# Mutating a helical minibinder against an actinomycete transcriptional regulator

The target is a transcriptional regulator from Actinomycetes, or possibly one domain of it.

Target sequence: MPGPPLGYAHRVTGDKNPSPQVLESLARVLRLDDIERTYLLGLAAAHPKALRRRRPEHVPARVHELLAHLQIPAFVEGRAFDVLASNPSAVTLSPRLRPGQNRLRSLLLDPEEQAFHQDWTKATADFIAALRTTIGDDTDDPRFVELVGELALSSQRFRTLWARHDVRSLGGGTVTVHHPVVGELRLHRDKLPVDDVILVVYHPDKDSDSDEKLRLVAALSRTGSADTAHTRAAEIPRLKTL

Starting binder sequence: SRFSNMSSEEKEEFREVAKDFLKMVIKAIKRRRRSDDDDDDDGEEIINLLYNLIIMLIEIFKSS

The 64-residue binder lays two helices across a mostly helical site. One side presents target Leu26, Leu30 and Tyr39; the other runs from acidic Asp138 and Asp140, past Val145, Gly149 and Leu153, to Arg159. All structures and binding effects here are computed predictions, not experimental measurements.

Each design adds two mutations to the parent, the best binder so far.

## Glu16Asp/Glu45Asp

Binder Glu16 rests against target Ala163 and His165, while binder Glu45 lies near the like-charged target Glu146. Shortening both makes predicted binding about the same, and the parent is kept. Asp16 only grazes target Ala163 and Asp45 remains near the same negative charge, suggesting that the lost packing matters little.

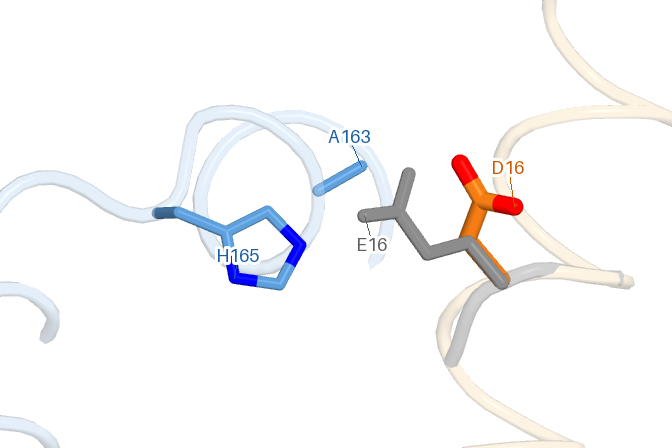
Glu16Asp beside target Ala163 and His165, with the old side chain gray, the new one orange and target residues blue. Here and below, any dashes link polar atoms that lie close in one sampled model; the text goes by what most predictions agree on, which may be fewer bonds.

## Glu12Pro/Glu16Gln

In the first helix, Glu12 brushes target Arg31, and Glu16 meets target Ala163 and His165. If these mutations are introduced, predicted binding is severely impaired. No reliable pose emerges. Proline, which lacks the amide hydrogen a helix needs, is the likelier cause, though its effect is not isolated.

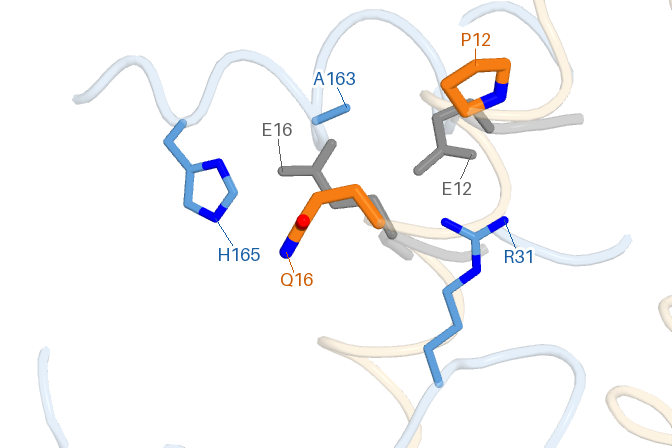
Glu12Pro/Glu16Gln with target Arg31, Ala163 and His165.

## Met24Phe/Leu49Ala

Met24 nestles among target Thr139, Phe144, Val145 and Val148; Leu49, in the second helix, lies along target Glu146, Gly149, Glu150 and Leu153. The pair is highly unfavorable for predicted binding. The binder cannot be placed with confidence, perhaps because the rigid ring crowds its neighbors or alanine leaves a cavity.

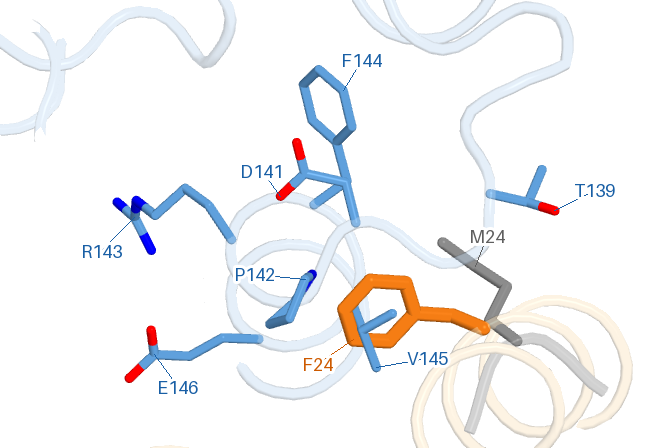
Met24Phe laid onto the parent's pose, near target Thr139, Phe144 and Val145.

## Glu10Pro/Ile54Val

Glu10 contacts target Gln156, and Ile54 contacts target Leu26. Modelled binding strength seems far lower than the parent's. No dependable complex is found. Proline may disturb the first helix, and valine may shorten the second helix's hydrophobic reach.

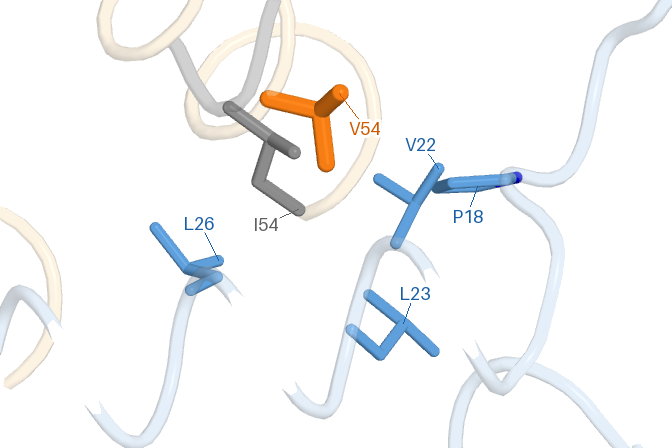
Ile54Val laid onto the parent's pose, near target Val22, Leu23 and Leu26.

## Arg2Tyr/Tyr51Ala

Arg2, in the opening loop, has no stable partner, whereas Tyr51 lies against target Lys16, Asn17 and Pro18. The mutant is classed as neutral in predicted affinity and is not retained. Ala51 loses those contacts and Tyr2 skims target Pro4. Either the ring at 51 is dispensable here or gains elsewhere offset its removal.

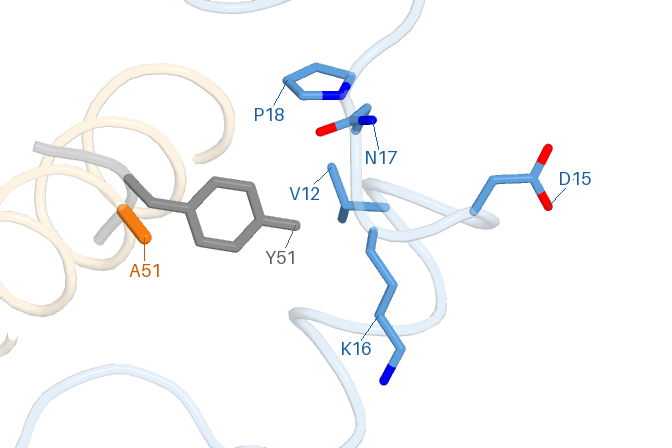
Tyr51Ala with target Lys16, Asn17 and Pro18.

## Glu10Met/Arg31Glu

Glu10 touches target Gln156, and binder Arg31 forms salt bridges with target Asp138 and Asp140. These mutations make predicted binding much weaker. There is no trustworthy pose to inspect, but a carboxylate facing this acidic loop would plausibly be repelled.

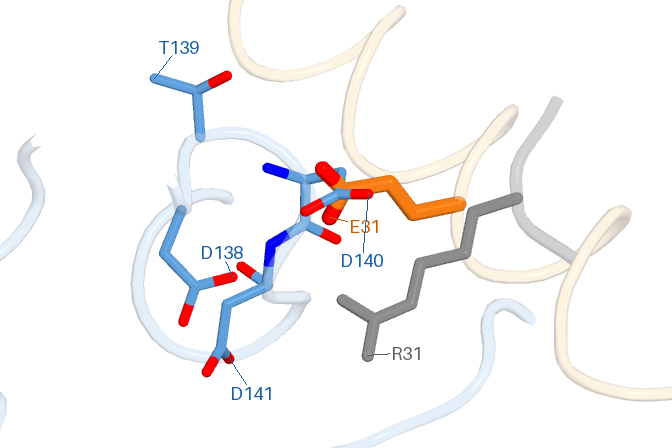
Arg31Glu laid onto the parent's pose, by target Asp138 and Asp140.

## Lys30Arg/Leu53Phe

Lys30 leans on target Tyr39, and Leu53 on target Leu153. With both mutations introduced, predicted binding improves, and this design becomes the parent. Arg30 keeps the tyrosine contact, while Phe53 spreads over target Gly149, Ala152 and Leu153. The small glycine and alanine probably leave room for a ring, although either mutation could contribute.

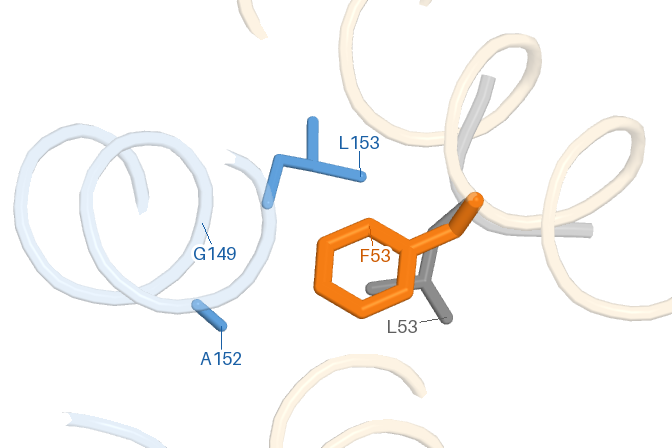
Leu53Phe with target Gly149, Ala152 and Leu153.

## Arg31His/Ile47Ala

In this parent, binder Arg31 pairs with target Asp140, and Ile47 touches target Pro48. The combination is unfavorable for computed binding. Both replacements still touch those partners, and His31 gains a backbone hydrogen bond to target Arg52. The salt bridge disappears, however, which may explain the decline, since histidine is mostly uncharged.

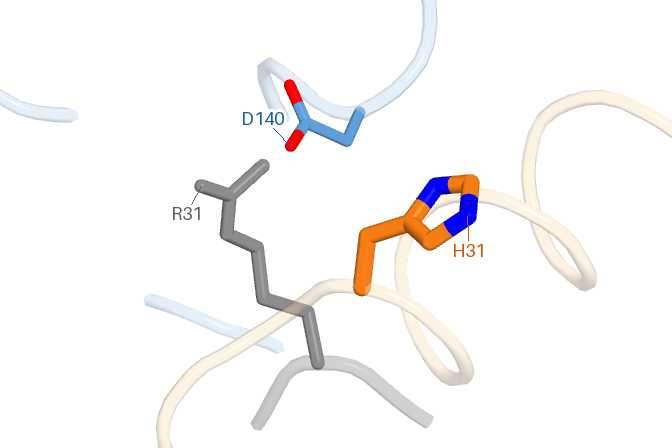
Arg31His with target Asp140.

## Ser1Glu/Phe21Tyr

Terminal Ser1 makes no lasting contact; Phe21, in the first helix, sits on target Val145 and Gly149. Predicted binding strength is far higher than the parent's, so this design replaces it. The pose shifts. Glu1 forms a salt bridge with target Arg159 and hydrogen-bonds to the backbone of target Gln156. Tyr21 keeps the ring's contacts, adds target Val148 and hydrogen-bonds to the backbone of target Val145. Both may supply polar anchors without sacrificing packing.

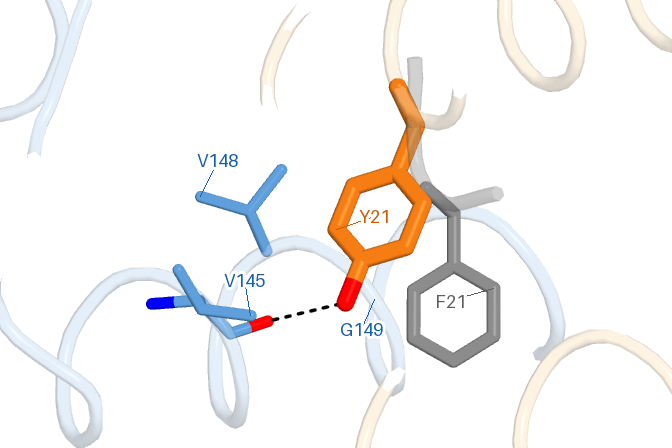
Phe21Tyr with target Val145, Val148 and Gly149.

## Ile29Leu/Arg33Glu

Ile29 and Arg33, late in the first helix, scarcely reach target Tyr39. Replacing them makes essentially no difference to predicted binding, and the parent stays. Leu29 now presses against that tyrosine and Glu33 hydrogen-bonds to it. Losing the salt bridge from binder Lys23 to target Glu36 may cancel these gains.

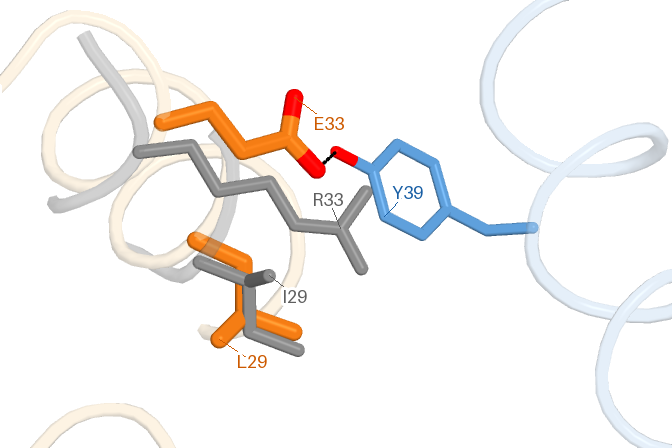
Ile29Leu/Arg33Glu with target Tyr39.

## Asn48Tyr/Leu49Phe

Asn48 meets target Lys49, and Leu49 covers target Pro142, Val145 and Glu146. If both become aromatic, binding is expected to be about unchanged, so neither mutation is kept. Tyr48 switches to target Val12 and Leu51, while Phe49 retains leucine's partners. Extra bulk seems tolerated here without paying off.

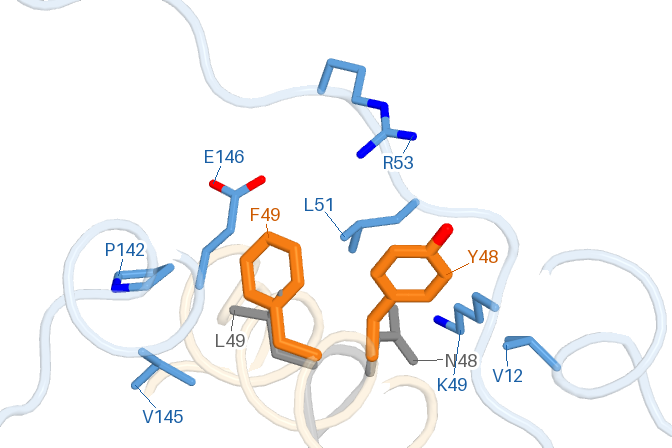
Asn48Tyr/Leu49Phe with target Val12, Lys49, Leu51, Pro142 and Val145.

## Lys27Tyr/Asp42Trp

Lys27 lies against target Asp138, and Asp42 against target Pro142. The pair is strongly unfavorable for modelled binding. Tyr27 hardly reaches target Thr139, and Trp42 contacts target Asp141 and Pro142. Removing a positive charge beside the acidic loop may hurt, as may the loss of salt bridges from binder Glu1 and Lys23.

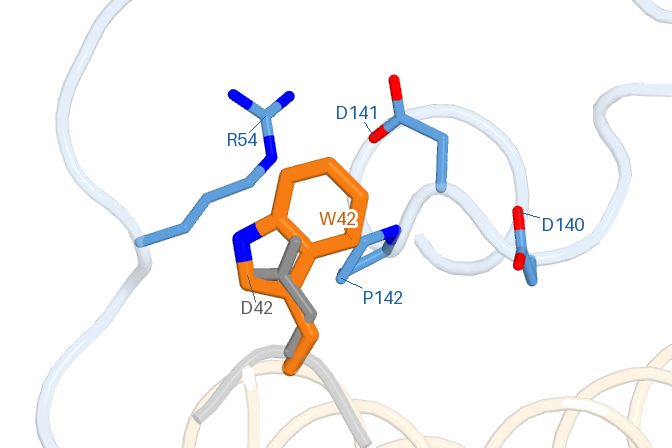
Asp42Trp with target Asp141 and Pro142.

## Glu10Gln/Arg32Tyr

Glu10 touches target Gln156; Arg32 rests on target Asp140 and hydrogen-bonds to its backbone. Computed binding strength falls far below the parent's. In a shifted pose, Gln10 keeps its contact but Tyr32 moves to target Leu51 and Arg52, suggesting that the arginine helps tether the binder to the acidic loop.

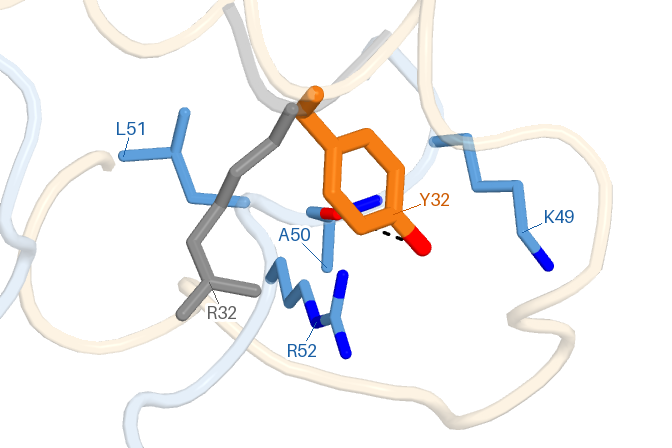
Arg32Tyr near target Leu51 and Arg52, with the parent laid onto the new pose.

## Lys19Asp/Ile55Gln

Lys19 hydrogen-bonds to the backbone of target Arg31, and Ile55 contacts target Pro18. The prediction classes this mutant as sharply affinity-reducing. The binder shifts and both contacts vanish, leaving Asp19 just brushing target Leu30. Aspartate cannot replace lysine as a hydrogen-bond donor, and polar glutamine probably suits the proline surface poorly.

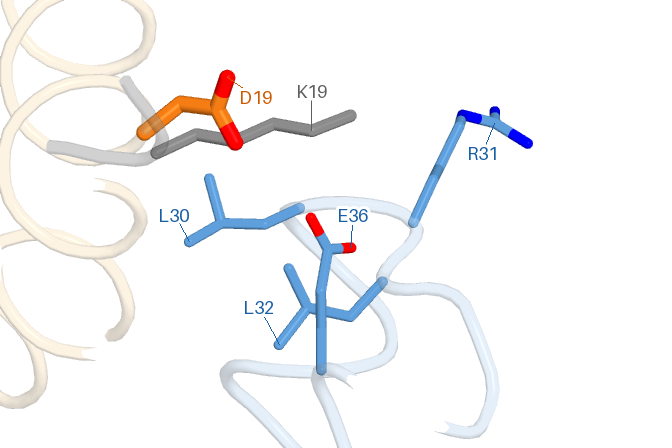
Lys19Asp with target Leu30, Arg31, Leu32 and Glu36.

## Glu10Tyr/Lys19Gln

The parent's Glu10 adjoins target Gln156, and its Lys19 bonds to the target Arg31 backbone. These mutations make predicted binding weaker. Both contacts survive, so they do not explain the result. The cost may be indirect, as binder Glu1 and Lys23 lose their salt bridges.

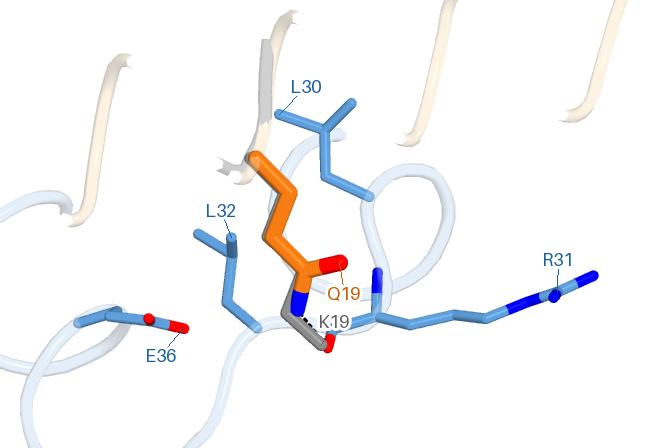
Lys19Gln with target Leu30, Arg31, Leu32 and Glu36.

## Arg32Leu/Glu44Arg

Arg32 bonds to the backbone of target Asp140, while Glu44 forms a salt bridge with target Lys49. If both are replaced, predicted binding is impaired. Leu32 still touches the aspartate but loses the hydrogen bond, and Arg44 only grazes target Arg52. Either missing polar link could be responsible.

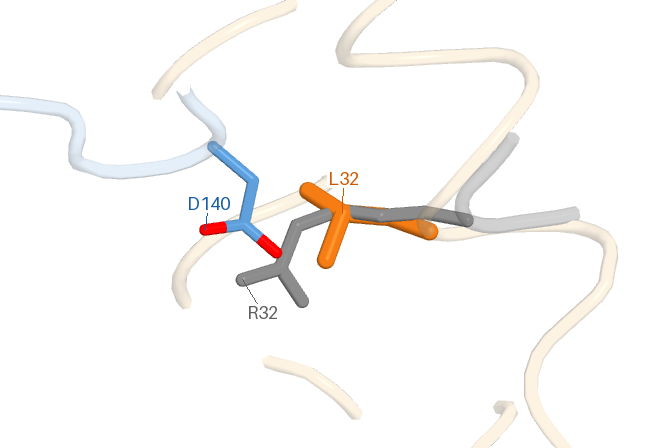
Arg32Leu with target Asp140.

## Glu45Ser/Ile58Leu

In the second helix, Glu45 contacts target Arg54 and Pro142, and Ile58 contacts target Pro18 and Val22. The pair is very unfavorable for predicted binding. Ser45 hydrogen-bonds to target Glu146, and Leu58 moves to target Tyr8 and Leu26. The pose shifts, and losing the Glu1 salt bridge and Lys19 hydrogen bond elsewhere on the binder may outweigh the new contacts.

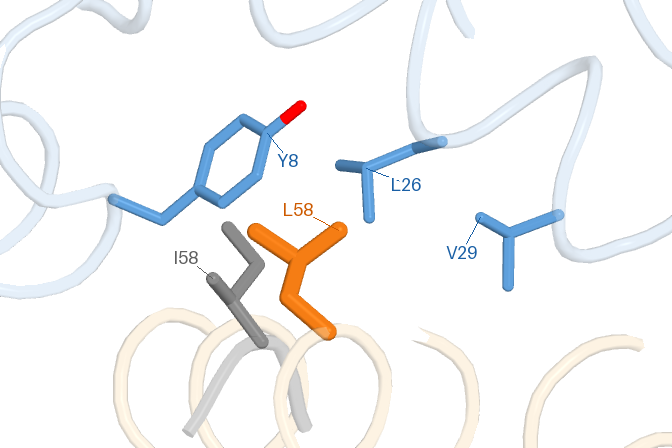
Ile58Leu near target Tyr8, Leu26 and Val29, with the parent laid onto the new pose.

## Ser1Glu/Phe21Tyr/Lys30Arg/Leu53Phe

The best design carries these four mutations and is predicted to bind far better than the starting binder, with a confidently modelled interface.

Final binder sequence: ERFSNMSSEEKEEFREVAKDYLKMVIKAIRRRRRSDDDDDDDGEEIINLLYNFIIMLIEIFKSS

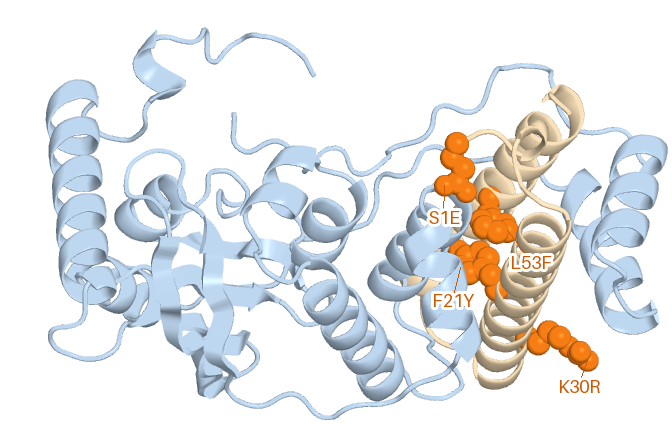
The final complex, with the target pale blue, the binder pale orange and side chains that differ from the start as orange spheres.

For this target, the predictions favor a hydrophobic center ringed by polar anchors. Aromatic binder residues at 21 and 53 cover the surface around target Gly149, with tyrosine at 21 adding a hydrogen bond. Nonpolar Ile54, Leu57 and Phe61 gather around target Leu26. At the rim, the favored binder offers acidic Glu1 and Glu44 to target Arg159 and Lys49, arginines at 31 and 32 to target Asp140, and a lysine donor at 19 to the target backbone.

The predictions disfavor prolines in the first helix, loss of positive charge beside the acidic loop, and new contacts made at the expense of existing anchors. Binder Glu10 is also worth keeping, since every design replacing it fares worse. Because the mutations come in pairs, each single-position preference remains an inference.